# Fitting a minibinder around a histidine on an HTH rpiR-type domain

A histidine sat at the centre of this site on the target, an HTH rpiR-type domain-containing protein, flanked by hydrophobic and basic side chains. A 79-residue minibinder was mutated against it step by step, each time starting from the best design so far, called the reference. Nothing was measured: all structures and outcomes here came from computational prediction.

Target sequence: MSKYNKLWQYIKDNKAGDFELSFDELGQQAGVALDHSFLRYKKELPAYGFEVQKISLKNKVVKFHQL

Starting binder: MSLEERIRRAVRKALGAPSLKAFIFEALLKGAMVADEEGYDILLSEAEVYEIVKGLSREEAAEKMVELIMKRIKRLKNQ

Co-folded model of the target and the binder:
């Protein structure tokens, strides 16, 4: 089971278009704190109809785009 | 600029973090983002990194983390 499966399902069920999640919101919806493993697992997101557009460490957000 | 120097620069941007754990998180994420740009999908255990670098100065920890990241990349290059 994917580490981020709950997050991907949340995005599929609740989001459309372009949006951001803060690192804190992302961890809450995933059930695990964000770490660099996100870079590996984000490759799963296109199967849910979305992609990661940008990771901003300065603003502590991840930007997403609907495919 | 060499990949190692890009990784070092990225890791060193985390030197101002408020704790060792925050430093490791930021440094690994920044370093992994640089590696990912070059096609290397690295994954290190933050807990193992913490054990390796606890007790070092922040500067020493940064250099050790660059070493650990580059070791992982070099192993991937040999595949």
């Amino acid at each position: 089971m994917s580490k981020y499966n709950k997050l991907w399902q949340y995005i599929k069920d609740n989001k459309a278009g372009d949006f951001e999640l803060s690192f804190d919101e992302l961890g809450q919806q995933a059930g695990v704190a964000l770490d660099h493993s996100f870079l590996r697992y984000k490759k799963e997101l296109p199967a849910y109809g979305f992609e990661v557009q940008k990771i901003s460490l300065k603003n502590k957000v991840v930007k997403f785009h609907q495919l | 600029m060499s990949l190692e120097e890009r990784i070092r620069r990225a890791v060193r941007k985390a030197l101002g973090a408020p704790s060792l754990k925050a430093f490791i998180f930021e440094a690994l994420l920044k370093g992994a983002m640089v590696a990912d740009e070059e096609g290397y999908d690295i994954l290190l255990s933050e807990a193992e990194v913490y054990e390796i670098v606890k007790g070092l100065s922040r500067e020493e920890a940064a250099e050790k983390m660059v070493e650990l990241i580059m070791k992982r990349i070099k192993r991937l290059k040999n595949q």

In the starting model, binder Leu28, Leu29 and Ala32 from helix 2 gathered around the target's His36, along with Leu43 and Leu44 from the following loop. Helix 2 also covered target Leu39 and Leu57, while the loop ran past target Arg40.

## Step 1: L28R

Binder Leu28, which rested against target His36, became arginine. The mutant scored far below the reference and was dropped. It could not be placed reliably on the target, so its contacts were unknown. A long, charged side chain was probably hard to accommodate beside the histidine ring.

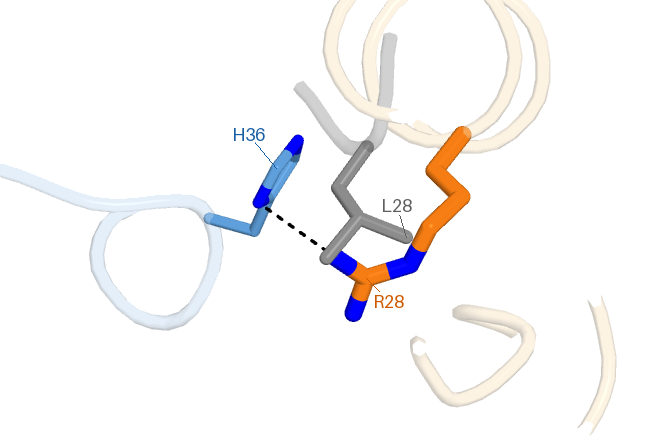
L28R beside target His36, with the old side chain in gray, the new one in orange and the target residue in blue. Dashes in these pictures mark polar contacts in a single prediction; a bond that most other predictions lack is treated as absent in the text.

## Step 2: K30R

Lys30, on binder helix 2, lay against target Leu57 and was exchanged for arginine. This was predicted to stabilize the complex greatly, and the mutant became the reference. Arg30 met the same leucine, so the contacts did not explain the gain. Possibly its flat guanidinium group covered that surface better while remaining hydrated.

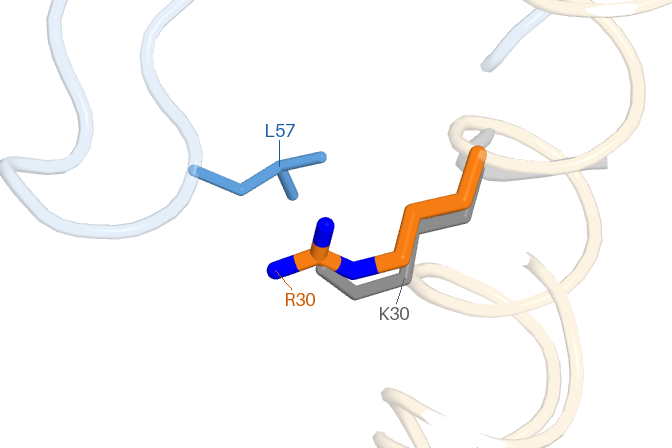
K30R next to target Leu57.

## Step 3: D41A

In the binder loop, Asp41 engaged target Arg40 through packing, a backbone hydrogen bond and a salt bridge. With alanine there, the design scored below the reference and was set aside. Ala41 kept the packing and hydrogen bond but lost the salt bridge, the likeliest cost. Elsewhere, binder Phe25 left target Phe23, binder Leu29 left target Leu39, and binder Met33 reached target Leu57.

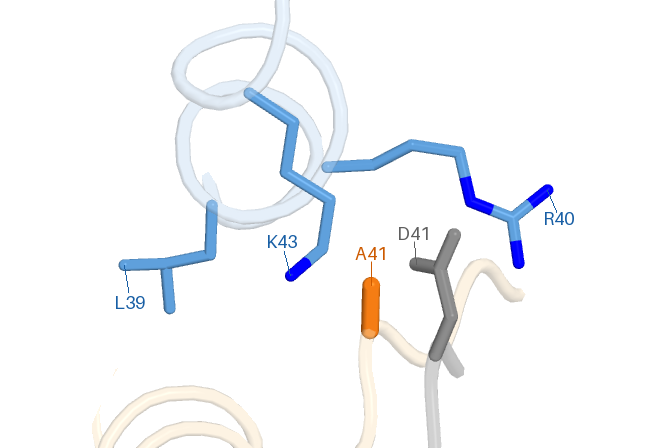
D41A with target Leu39, Arg40 and Lys43.

## Step 4: E26N

Asparagine replaced binder Glu26, a helix 2 residue that only grazed target Leu57. The mutation was predicted to destabilize the complex, so glutamate stayed. Asn26 was just as peripheral, leaving no explanation in the contacts, although asparagine's lower helix propensity may have mattered.

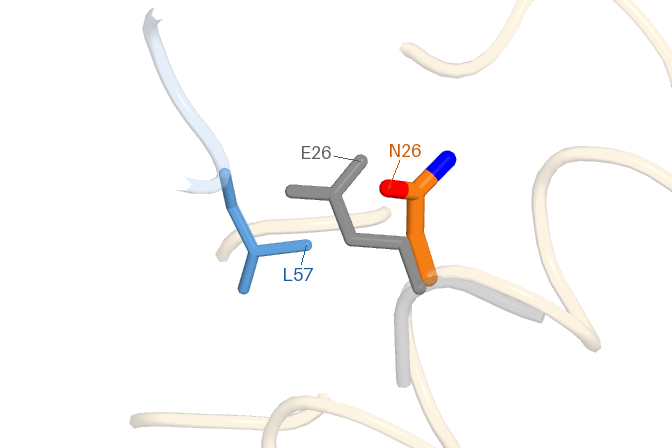
E26N near target Leu57.

## Step 5: D41W

Binder Asp41, the salt-bridge partner of target Arg40, was next changed to tryptophan. The result scored below the reference and was not kept. Trp41 still leaned on Arg40, but both the salt bridge and the backbone hydrogen bond were gone. A large ring apparently could not replace those polar interactions.

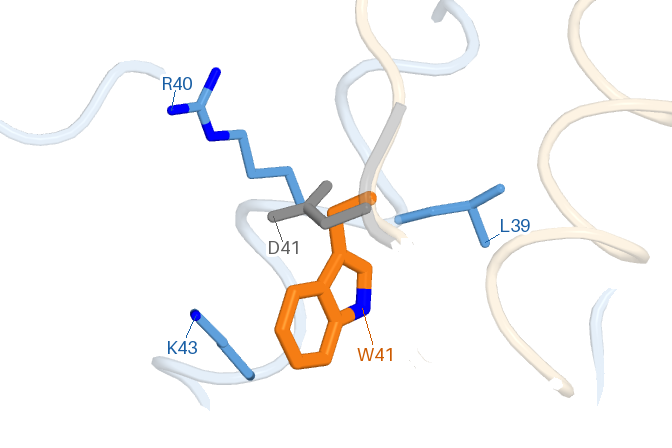
D41W alongside target Leu39, Arg40 and Lys43.

## Step 6: D41L

Leucine, similar in shape to aspartate but uncharged, took the place of binder Asp41 opposite target Arg40. Destabilization was predicted, and the reference stood. Leu41 preserved the backbone hydrogen bond and touched target Arg40 and Lys43, while binder Leu43 slipped off Arg40. The pattern suggested that these basic residues favored a countercharge over more hydrophobic surface.

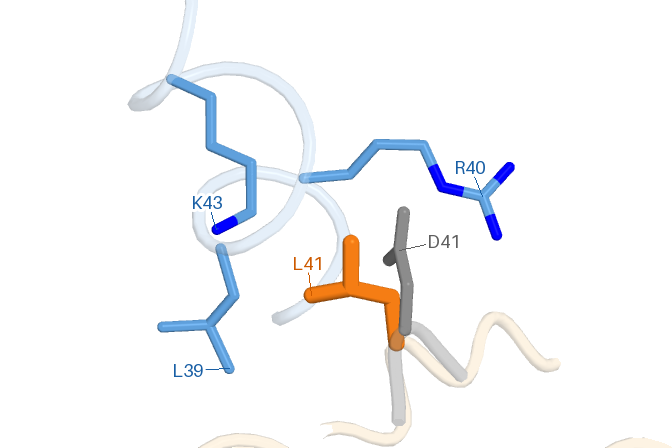
D41L with target Leu39, Arg40 and Lys43.

## Step 7: I42E

Ile42, in the binder loop, made only glancing contact with target His36 and Arg40, and was mutated to glutamate. This design fell far below the reference and was discarded. Glu42 brushed only His36, too small a difference to explain the drop. The isoleucine may have supported the binder's own fold, holding the loop in position.

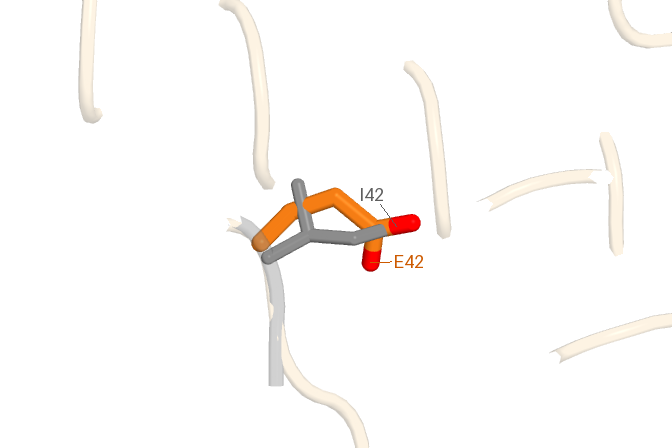
I42E, with no target residue near enough to be drawn.

## Step 8: R30F

Phenylalanine was substituted for binder Arg30, which lay across target Leu57. The change was predicted to destabilize the complex severely, and arginine was retained. Phe30 also contacted Leu57, so a lost partner was not the cause. The position may have been partly exposed, suiting a side chain with a nonpolar stem and a charged tip.

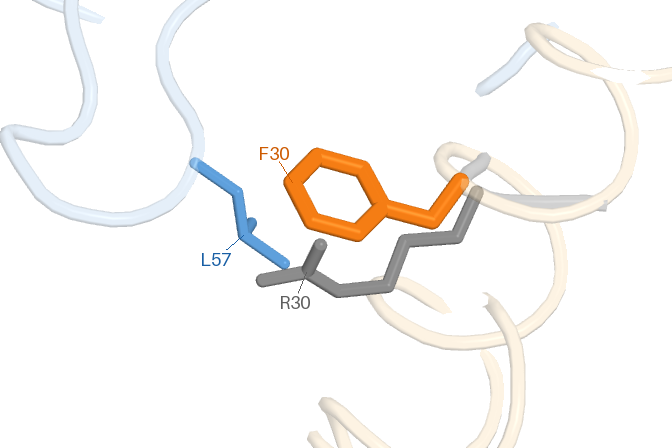
R30F beside target Leu57.

## Step 9: D36E

Binder Asp36, on helix 2, formed a salt bridge with target Lys43 and was lengthened to glutamate. The mutant scored above the reference and replaced it, now carrying both K30R and D36E. Glu36 paired with target Lys42 instead. The extra methylene probably allowed a more comfortable ion pair, and glutamate's greater preference for helices could also have helped.

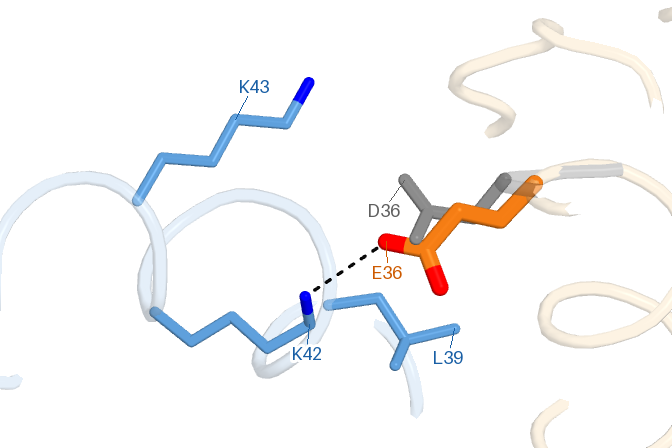
D36E with target Leu39, Lys42 and Lys43.

## Step 10: L29I

Binder Leu29 nestled among target His36, Leu39 and Leu57, and was swapped for its isomer, isoleucine. A large destabilization was predicted, and the mutation went no further. Ile29 held on to His36 and Leu57 but no longer reached Leu39. Branching next to the backbone likely put its bulk in an awkward place for this hollow.

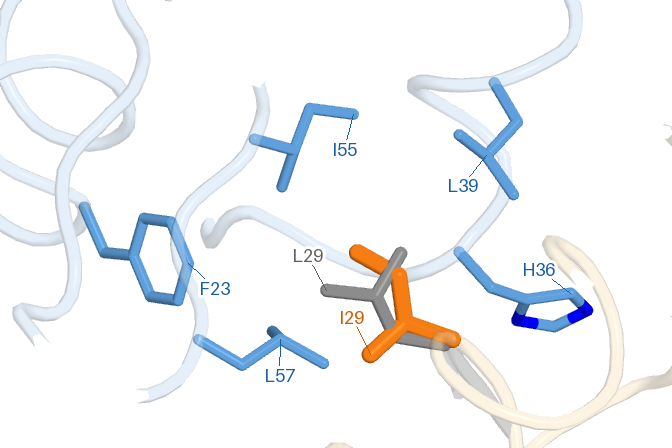
L29I among target Phe23, His36, Leu39, Ile55 and Leu57.

## Step 11: L29H

Histidine was then tried in place of binder Leu29, facing target His36, Leu39 and Leu57. It scored far below the reference and was rejected. His29 kept those partners, although binder Phe25 lost target Leu34 and binder Met33 lost target Ile55. Burying a polar ring in largely hydrophobic surroundings was a plausible penalty.

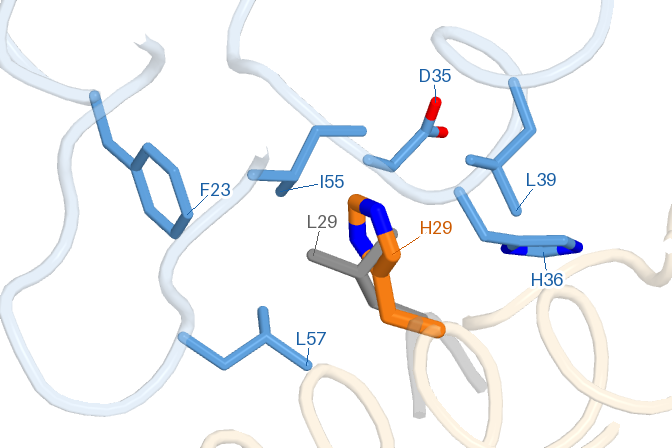
L29H with target Phe23, Asp35, His36, Leu39, Ile55 and Leu57.

## Step 12: L43A

Leu43 of the binder loop, which spanned target His36, Ser37 and Arg40, was trimmed to alanine. This was predicted to destabilize the complex, so leucine remained. Ala43 only skimmed His36 and Arg40, suggesting that a methyl group was too short to cover this stretch of the target helix.

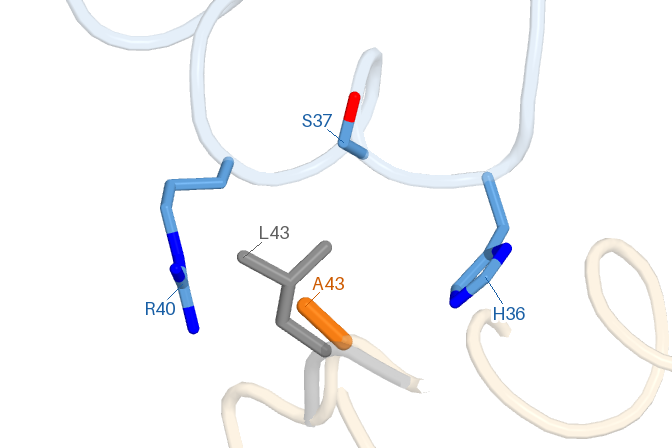
L43A opposite target His36, Ser37 and Arg40.

## Step 13: F25Y

Binder Phe25, on helix 2, contacted target Phe23, Leu34 and Asp35, and here became tyrosine. The design scored about level with the reference, which was left in place. Tyr25 hydrogen-bonded to the Leu34 backbone and stayed against Leu34 and Asp35, but left Phe23. Binder Leu29 traded target Leu39 for Leu34, and binder Met33 gained target Leu57. The gains and losses seemed to cancel.

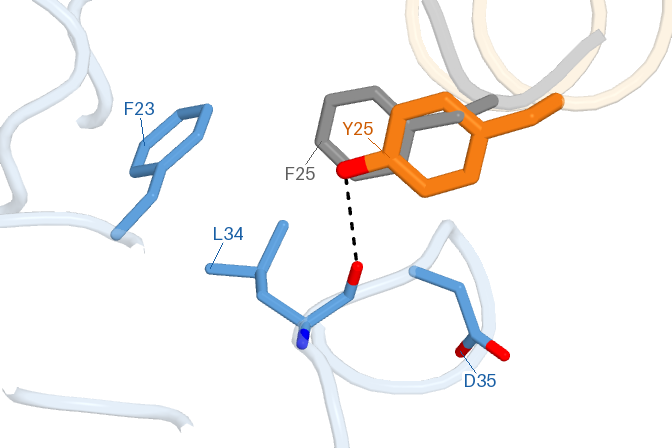
F25Y with target Phe23, Leu34 and Asp35.

## Step 14: L29S

Serine replaced binder Leu29 in the hollow lined by target His36, Leu39 and Leu57. The mutant came in below the reference and was not carried forward. Ser29 retained only Leu57, while binder Ala32 lost target His36 and binder Met33 lost target Ile55. However, binder Phe25 now met His36, and binder Glu46 hydrogen-bonded to that histidine's side chain and backbone. This rearrangement may explain why serine cost less than isoleucine or histidine.

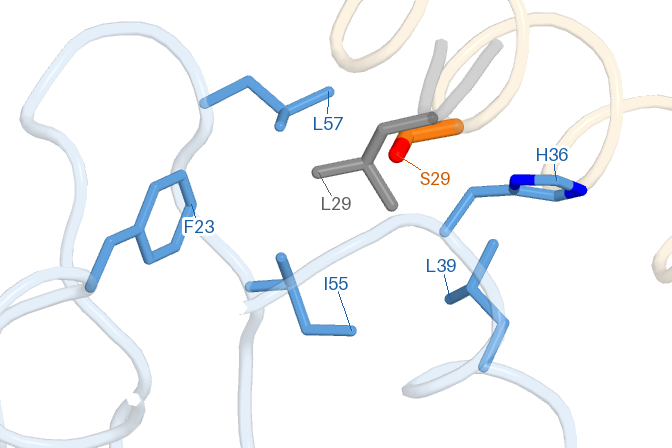
L29S among target Phe23, His36, Leu39, Ile55 and Leu57.

## Step 15: L43R

Binder Leu43, lying over target His36, Ser37 and Arg40, was changed to arginine. Predicted stability was essentially unchanged, and the reference kept its leucine. Arg43 lay against Arg40, bringing like charges close, and binder Leu28 lost touch with His36. Its long aliphatic stem presumably supplied packing that alanine could not, though the contacts did not show why the charge was tolerated.

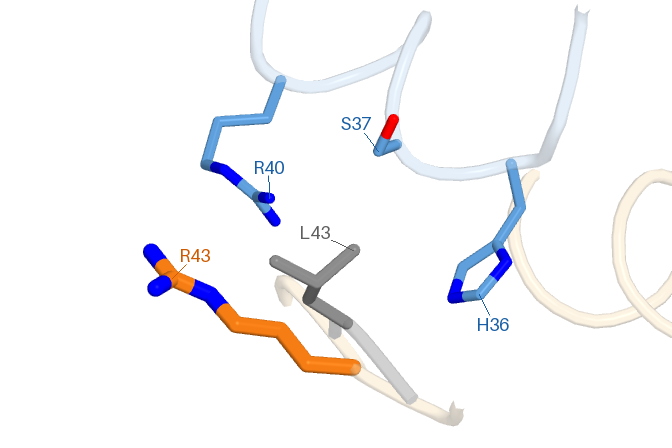
L43R beside target His36, Ser37 and Arg40.

## Step 16: L29F

Binder Leu29, still in contact with target His36, Leu39 and Leu57, became phenylalanine. The mutation was predicted to stabilize the complex and joined K30R and D36E in the reference. Phe29 kept leucine's partners and added target Leu34, Asp35, Phe38 and Ile55, while binder Phe25 gave up Leu34. The larger ring appeared to fill the hollow more completely, without histidine's polarity.

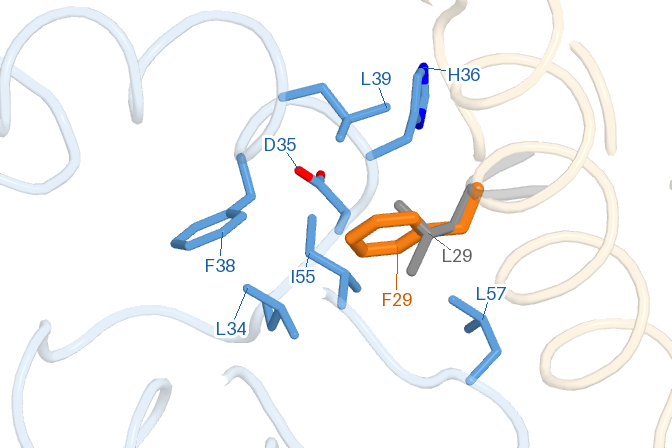
L29F with target Leu34, Asp35, His36, Phe38, Leu39, Ile55 and Leu57.

## Step 17: D41A

In this reference, binder Asp41 rested on target Arg40 and formed salt bridges with both Arg40 and Lys43. Alanine, tried in the new background, scored below the reference, so aspartate stayed. Ala41 made only marginal contact with Arg40, and binder Met33 lost target Ile55. As in the earlier substitutions here, the missing negative charge was the most likely cause.

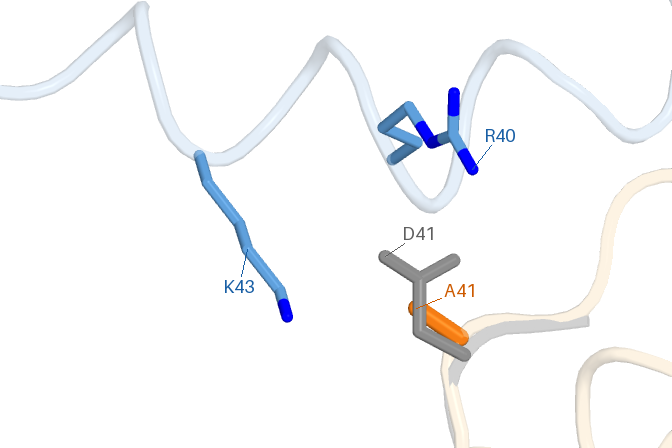
D41A near target Arg40 and Lys43.

## The final design and what the target favored

The best design was that of step 16, combining L29F, K30R and D36E. It scored far above the starting binder, and its interface was modelled with confidence.

Final binder: MSLEERIRRAVRKALGAPSLKAFIFEALFRGAMVAEEEGYDILLSEAEVYEIVKGLSREEAAEKMVELIMKRIKRLKNQ

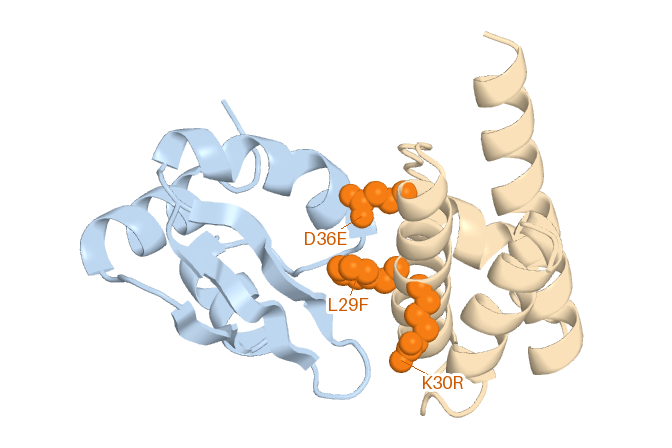
The whole final complex, with the target in pale blue, the binder in pale orange and the side chains that differ from the start as orange spheres.

The predictions favored a nonpolar centre around target His36. Binder position 29 did best with phenylalanine, which reached across to target Phe38, Leu39 and Ile55, and did worse with the β-branched, small or polar residues tried. Binder Leu28, Ala32 and Met33 completed this surface, and position 25 accepted either phenylalanine or tyrosine. Binder position 43 appeared to need a side chain long enough to lie against target Arg40, whether leucine or arginine.

Around that centre, the predictions favored acidic binder residues facing the target's basic helix: Glu36 toward target Lys42, and Asp41 toward target Arg40 and Lys43. At binder position 30, beside target Leu57, arginine was strongly preferred to lysine or phenylalanine. The models argued against removing the binder's charge at 41 or introducing arginine at 28. They also disfavored asparagine at 26 and glutamate at 42, even though those binder positions hardly met the target.